A binder at this site on a DUF2004 domain-containing protein from Acinetobacter has to cover nonpolar side chains that lie among charged ones, while finding partners for any backbone groups it takes away from water. The binder here is a nanobody, numbered sequentially along its chain. All structures and binding changes below are a computational model's predictions, not observations.

Target sequence: MKILETEVGILEFNYGWTKPISIDIDFQSFEINLVFEAFDGELVSDQQLNNYKLFKQEQSKYEGSILRLINEYILKESIQNKKFTPTSLVFKRDGSFGLLCDCDWDIDQGVVVILSPNEMVKNQDYFL

Starting nanobody, the initial working design: EVQLVESGGGLVQAGGSLRLSCVASGIITDDNLLAWYRQPPGNERDWVATIYNEYTQYADSVKGRFTVSRDNAKNTLYLQMNSLEPEDTATYYCWDFDRKIWGQGTLVTVSS

Modelled complex:
Amino acid sequence: MKILETEVGILEFNYGWTKPISIDIDFQSFEINLVFEAFDGELVSDQQLNNYKLFKQEQSKYEGSILRLINEYILKESIQNKKFTPTSLVFKRDGSFGLLCDCDWDIDQGVVVILSPNEMVKNQDYFL
Amino acid sequence: EVQLVESGGGLVQAGGSLRLSCVASGIITDDNLLAWYRQPPGNERDWVATIYNEYTQYADSVKGRFTVSRDNAKNTLYLQMNSLEPEDTATYYCWDFDRKIWGQGTLVTVSS
Repeated sequence: MKILETEVGILEFNYGWTKPISIDIDFQSFEINLVFEAFDGELVSDQQLNNYKLFKQEQSKYEGSILRLINEYILKESIQNKKFTPTSLVFKRDGSFGLLCDCDWDIDQGVVVILSPNEMVKNQDYFL
Repeated sequence: EVQLVESGGGLVQAGGSLRLSCVASGIITDDNLLAWYRQPPGNERDWVATIYNEYTQYADSVKGRFTVSRDNAKNTLYLQMNSLEPEDTATYYCWDFDRKIWGQGTLVTVSS
């Protein structure tokens, strides 16, 4: 297992460069996986690191946006079984990033809350 | 067992340049995850730069001034240090993340 030290901490390679982080959604704390998308043999990019630093700087604002976007999606889709669980915050090499969530209404696909470049909620296949 | 040996440290005036070398006694390849660290006097060892395949990464404090590179044919890792500042004074170590080995260090002193 490769380990990398960066300005944002120590990362382990496990389907990308990863470390545990904490986020707060709707007054609940979640321990989730920070993921910098990378194939084997790649480092995390400066763009990915800078995007995460920006996320950290504005974290409560992004957490508010996540809650708003998911609630709007639940309403729009008339979802009854509303439970969702954040699992990973993913920074892609193209500069996009979003929060992966498991959700009771789609156990197979889950959802992603894309925060950049455009805010939207989609099935995870759209983003991954 | 592979050994890492740093060299090229010394005394240099602020604004000057210095090139450090780290020679491995074994084979290094592009797939080795190699780094430079430094330990300022009386302080902890801090990460400086990493090289892995064609990728490099730098601590914010050295970005734009330092360049890490390697020559696999010579089993050597380099650190080119430009625009040196007194705050760069430290013992510089090379580190192999894969083999988990340190070099012995080379002292760099930057005078004002």

## Mutant 1: Y52L/Q57M

In the binder's CDR2, Tyr52 packs against target Lys2, Gly41, Glu42 and Leu43 and hydrogen-bonds to the Gly41 backbone. Binder Gln57 bonds to the target's Val44 backbone and touches Leu49. Y52L/Q57M is predicted to be roughly neutral for binding and is not kept. Leu52 retains only target Gly41 and Leu43, while Met57 meets Leu4, Thr6, Leu43 and Val44. New nonpolar packing may offset the lost hydrogen bonds.

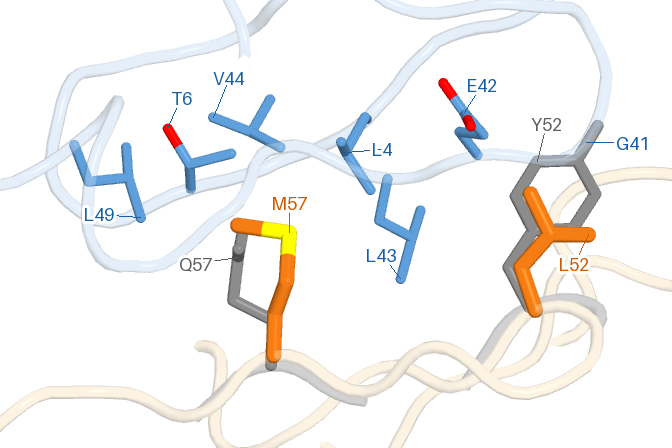
Q57M/Y52L near target Leu4, Gly41, Leu43 and Val44, with old side chains gray, new ones orange and target residues blue. Throughout, dashed lines are the polar contacts of just the one model drawn; only those that persist from model to model count as bonds in the text.

## Mutant 2: Y52N/T56I/Q57L

Binder Tyr52 and Gln57 change along with Thr56, which only grazes target Leu43. Given these replacements, the mutant is expected to fall far short of the working design in binding. No reliable complex emerges, so the cause is unclear, though asparagine offers little of tyrosine's packing surface.

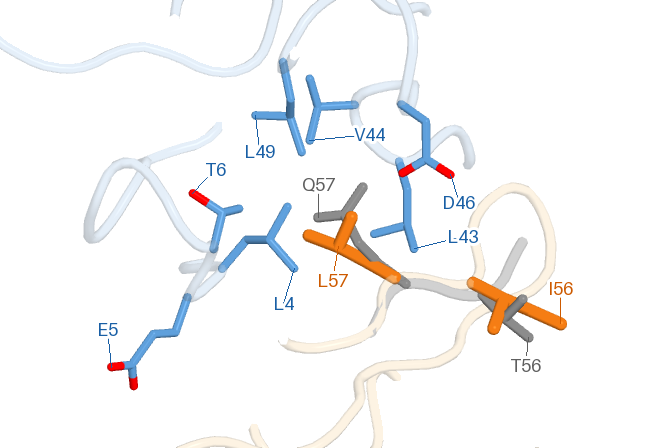
Q57L/T56I overlaid on the earlier pose, near target Thr6, Leu43 and Val44.

## Mutant 3: Y52L/T56S

Binder Tyr52, lying across target Gly41 to Leu43, and the peripheral Thr56 both shrink. Compared with the working design, this binder shows a predicted loss of affinity. Leu52 again covers less, Ser56 adds no contact, and binder Asp98 loses its salt bridge to target Lys2, as it does in mutant 1. Here there is no Met57 to compensate, which may explain the difference.

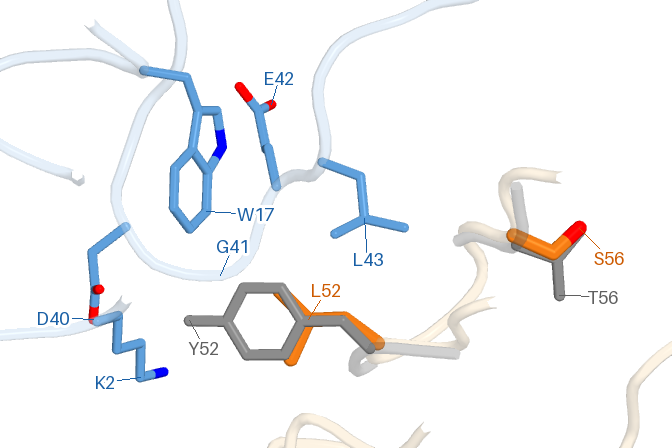
Y52L/T56S with target Lys2, Gly41, Glu42 and Leu43.

## Mutant 4: T50M/F97M

Binder Thr50 in CDR2 rests on target Leu4 and Leu43, and Phe97 in CDR3 on target Ile3. The mutant shows greatly reduced binding in the model and has no dependable pose. Methionine may crowd the space that threonine fills, although losing the aromatic ring could also matter.

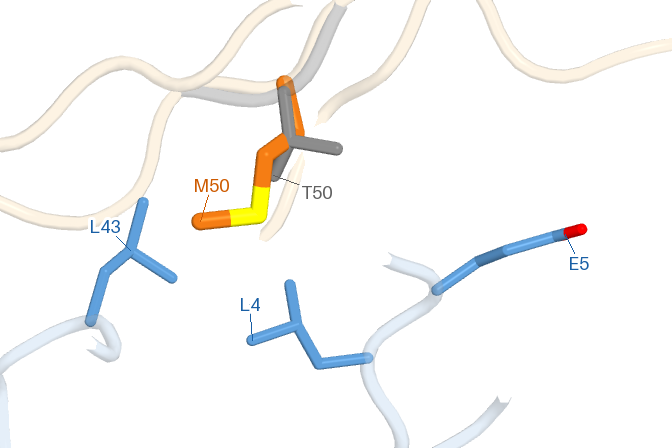
T50M overlaid on the earlier pose, among target Leu4, Glu5 and Leu43.

## Mutant 5: D31E/T56S/Q57M

Binder Asp31 in CDR1 makes a backbone hydrogen bond with target Lys2, while Thr56 and Gln57 sit by target Leu43 and Val44. With these replacements, predicted binding stays about the same, and the working design stands. Met57 packs on target Leu4, Thr6 and Leu43, but the bonds to Lys2 and Val44 disappear, apparently an even trade.

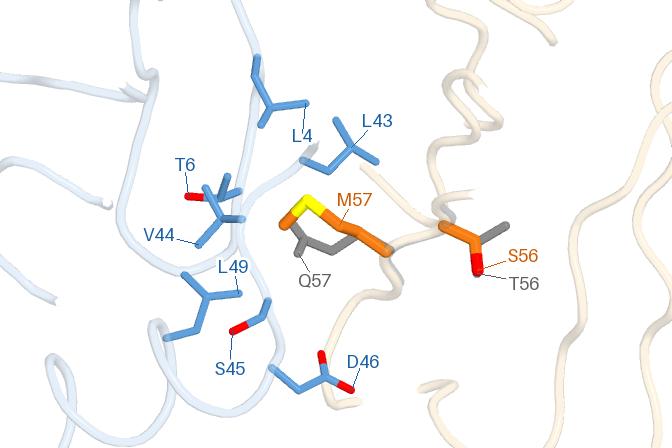
Q57M/T56S near target Leu4, Thr6, Leu43 and Val44.

## Mutant 6: N53Q/T56L

Binder Asn53 in CDR2 hydrogen-bonds to the target's Gly41 backbone, and Thr56 brushes Leu43. N53Q/T56L is predicted to be highly unfavorable for binding. The complex cannot be placed reliably. Glutamine's extra carbon might misalign the bonding amide, but Leu56 could equally be responsible.

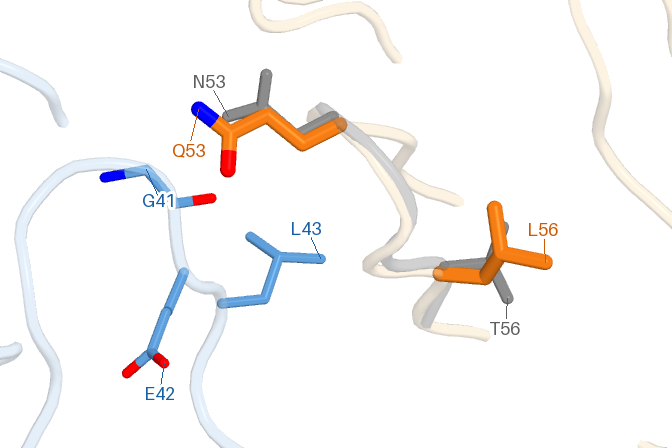
N53Q/T56L overlaid on the earlier pose, beside target Gly41, Glu42 and Leu43.

## Mutant 7: T56S/Q57M/F97Y

Binder Thr56 grazes target Leu43, Gln57 bonds to the Val44 backbone, and Phe97 packs on Ile3. Given these replacements, the mutant is expected to surpass the working design in binding, and it takes over that role. Tyr97 packs on target Ile3 and Leu4 and hydrogen-bonds to the Glu5 backbone. Met57 covers target Thr6 and Leu43, and binder Tyr55 gains a bond to Glu42, though binder Asp31 loses its bond to Lys2.

Tyrosine plausibly helps by pairing a hydroxyl with the target's strand while keeping a ring for packing. Mutant 5 points that way, but it also carries D31E, so the comparison is imperfect.

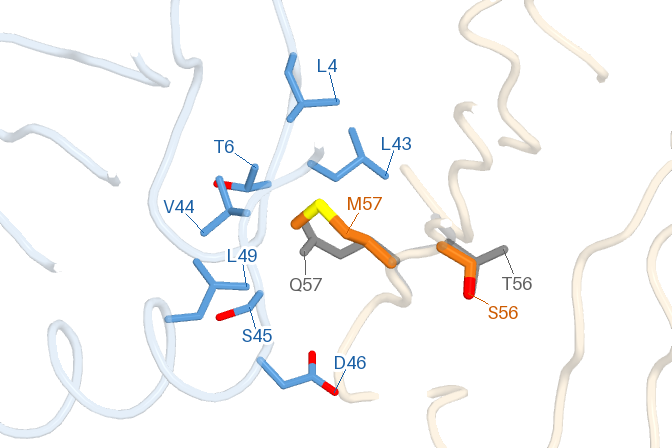
Q57M/T56S against target Leu4, Thr6, Leu43 and Val44.

## Mutant 8: M57N/Y97F

Binder Met57 covers target Thr6 and Leu43, and Tyr97 lies along target Ile3 to Glu5. Relative to the working design, this binder shows a large predicted loss of affinity. Asn57 bonds to the target's Val44 backbone but leaves Thr6, while Phe97 loses the Glu5 bond and scarcely touches the strand. The restored Val44 bond seems poor compensation.

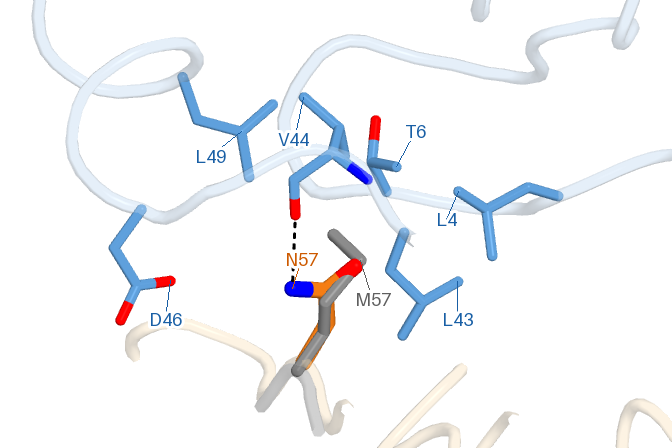
M57N near target Thr6, Leu43 and Val44.

## Mutant 9: Y52Q/N53T/M57N

Binder Tyr52 and Asn53 meet the target loop around Gly41, and Met57 covers target Thr6 and Leu43. Modelled binding is sharply reduced, with no trustworthy pose. Polar amides may cover target Leu43 poorly, and threonine may not reach Gly41.

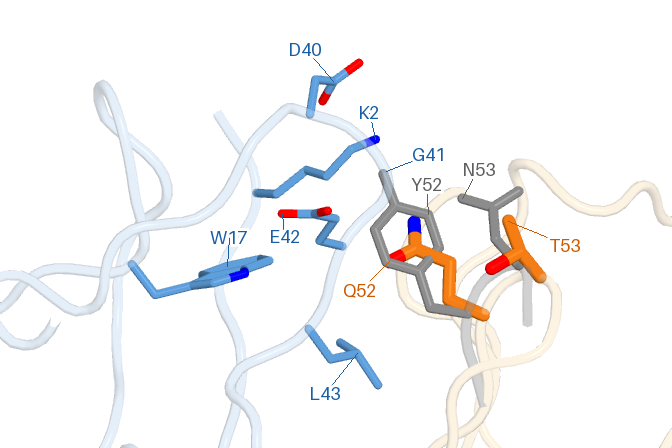
Y52Q/N53T overlaid on the earlier pose, by target Gly41, Glu42 and Leu43.

## Mutant 10: S56I/A59N

Binder Ser56 barely reaches target Leu43, and Ala59 barely reaches Glu7. When S56I/A59N is applied, predicted binding weakens greatly and the pose becomes uncertain. Such light contacts do not explain the result.

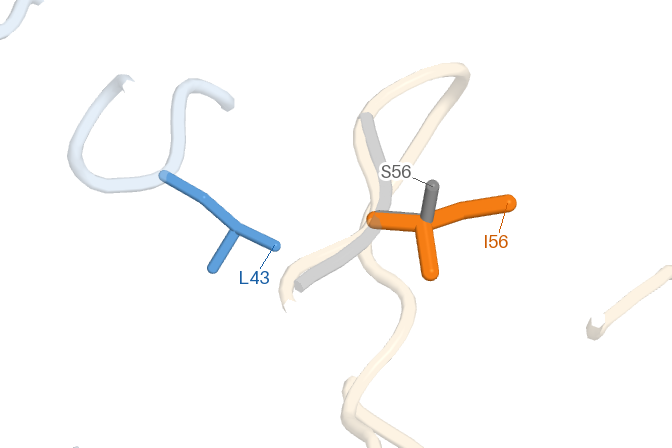
S56I overlaid on the earlier pose, next to target Leu43.

## Mutant 11: L33D/S56D

Binder Leu33 in CDR1 loosely faces target Ile3, Leu4 and Leu43, and Ser56 also borders Leu43. L33D/S56D is predicted to be very unfavorable for binding, and no convincing complex forms. Carboxylates are costly to strip of water, and these would probably sit by nonpolar groups on an already acidic surface.

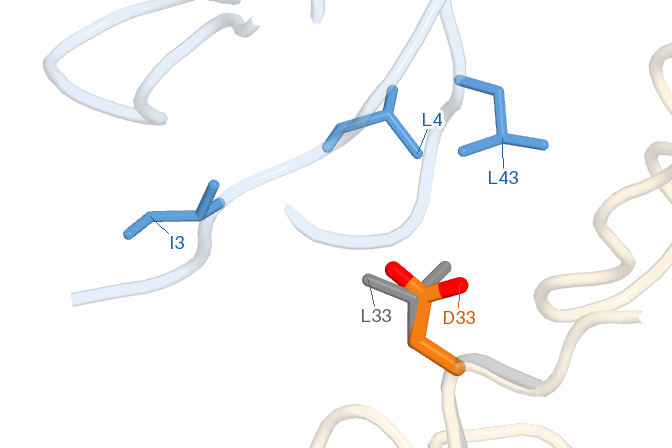
L33D overlaid on the earlier pose, facing target Ile3, Leu4 and Leu43.

## Mutant 12: N32D/N53G

Binder Asn32 has no steady target contact, whereas Asn53 bonds to the target's Gly41 backbone. The mutant is expected to bind far less well than the working design. Neither new residue holds a contact, and binder Tyr52 trades packing on target Glu42 for a bond to Asp40. Losing the Gly41 bond is a likely cause, though added charge or loop flexibility may contribute.

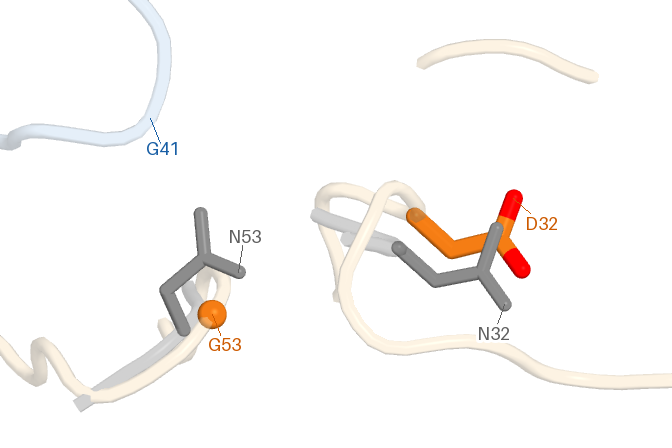
N53G/N32D with target Gly41.

## Mutant 13: S56T/M57Q/Y97S

Binder Ser56 and Met57, by target Leu43, revert to their starting residues, and Tyr97, on target Ile3 to Glu5, becomes serine. Against the working design, predicted affinity drops steeply. Gln57 regains the target's Val44 backbone and Ser97 bonds to the Ile3 backbone, but the ring's packing and Glu5 bond are gone, as is binder Lys63's salt bridge to target Asp46. A hydroxyl without the ring appears insufficient.

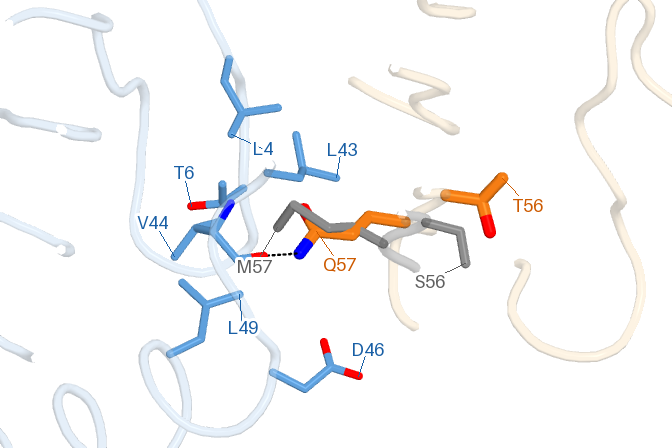
M57Q/S56T near target Thr6, Leu43 and Val44.

## Mutant 14: L33M/Y52L

Binder Leu33 only skims target Ile3, Leu4 and Leu43, while Tyr52 packs on Lys2 and Gly41 to Leu43. The mutant shows improved binding in the model and becomes the working design. Met33 packs on target Leu4 and Trp17, Leu52 keeps Gly41 and Leu43, and binder Met57 adds Leu4 and Val44.

Methionine's flexible chain may reach nonpolar surface that branched leucine misses. Y52L brings no predicted gain in mutants 1 and 3, so the benefit may come from Met33 or from the combination, but neither replacement is tested alone.

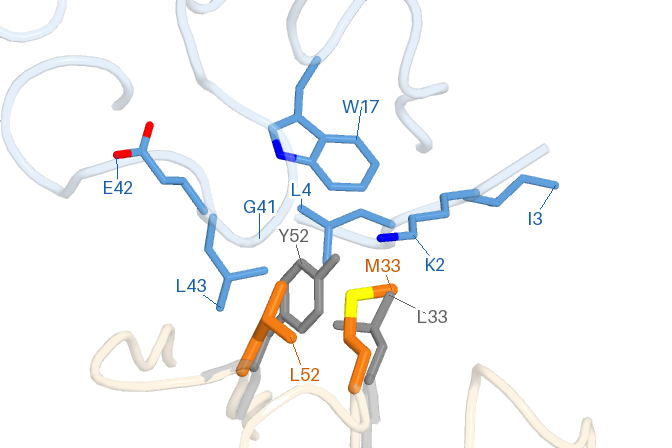
Y52L/L33M with target Leu4, Trp17, Gly41 and Leu43.

## Mutant 15: T50M/A59S

Binder Thr50 packs on target Leu43, and Ala59 grazes Glu7. With T50M/A59S, binding is expected to weaken severely, and the pose is unreliable. T50M is shared with mutant 4, which supports crowding at position 50 without proving it.

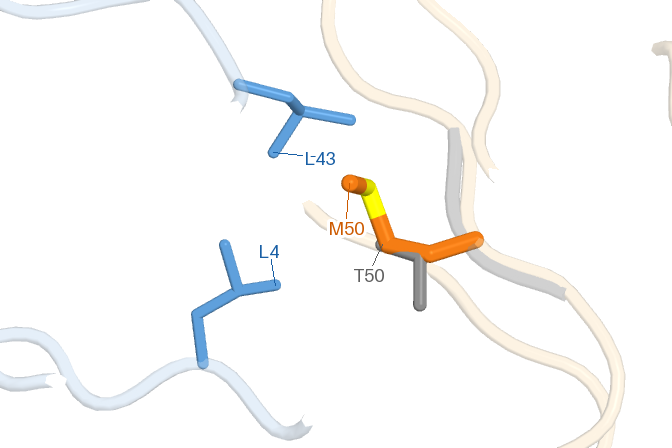
T50M overlaid on the earlier pose, beside target Leu4 and Leu43.

## Mutant 16: L52V/Y55G/S56R

Binder Leu52 packs on target Gly41 and Leu43, Tyr55 covers Glu42 and Leu43 and bonds to Glu42, and Ser56 skirts Leu43. The combination is predicted to be strongly unfavorable for binding, with no credible complex. Shrinking two packing residues probably uncovers the target loop, and arginine's part is unknown.

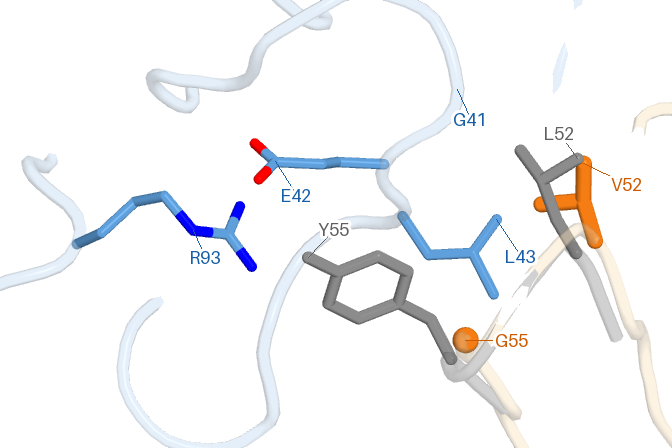
L52V/Y55G overlaid on the earlier pose, near target Gly41, Glu42, Leu43 and Arg93.

## Mutant 17: T50Q/S56G/Y97A

Binder Thr50 and Ser56 adjoin target Leu43, and Tyr97 lines target Ile3 to Glu5. Given these replacements, the mutant is expected to fall far below the working design in binding. No pose is dependable, but alanine can supply neither tyrosine's ring nor its hydroxyl, and glutamine may be too long for position 50.

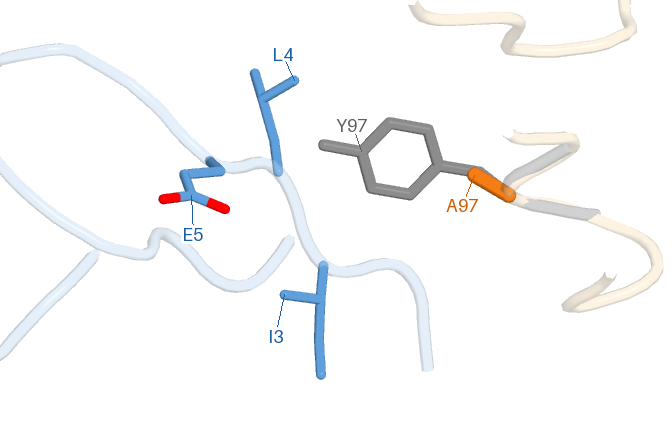
Y97A overlaid on the earlier pose, along target Ile3, Leu4 and Glu5.

## What the target wants

The best design is mutant 14, which carries L33M/Y52L/T56S/Q57M/F97Y and is predicted to bind far better than the start, with a confidently modelled interface.

Final sequence: EVQLVESGGGLVQAGGSLRLSCVASGIITDDNMLAWYRQPPGNERDWVATILNEYSMYADSVKGRFTVSRDNAKNTLYLQMNSLEPEDTATYYCWDYDRKIWGQGTLVTVSS

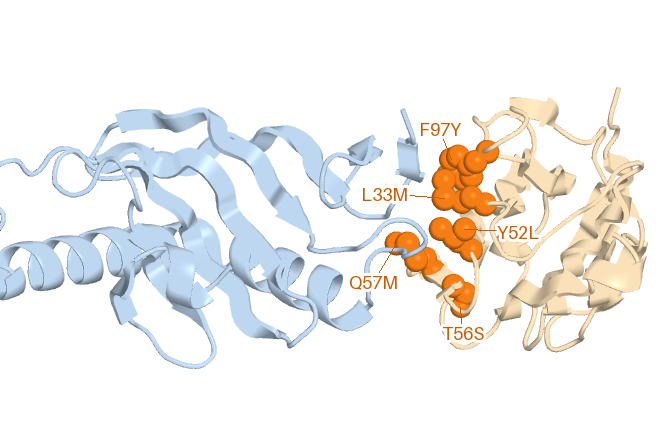
The final complex, with the target pale blue, the binder pale orange and side chains changed from the start as orange spheres.

The predictions favor nonpolar cover over target Leu4, Trp17 and Leu43, supplied by binder Met33, Leu52 and Met57, with compact Thr50 among them. Around this patch they favor well-placed hydrogen bonds: binder Tyr97 to the target's Glu5 backbone, Asn53 to the Gly41 backbone, and Tyr55 to Glu42, with both tyrosines also packing.

The binder's framework contributes too, though these positions are never varied. Tyr37 bonds to target Glu5, Trp47 packs on Glu5 and Thr6, and Asp60 and Lys63 form salt bridges with target Lys53 and Asp46, respectively.

The predictions argue against long side chains at binder position 50, polar ones at 52, charge at 33, bulk or charge at 56, and removing Asn53 or the rings at 55 and 97. Every mutant combines replacements, so these preferences remain inferences.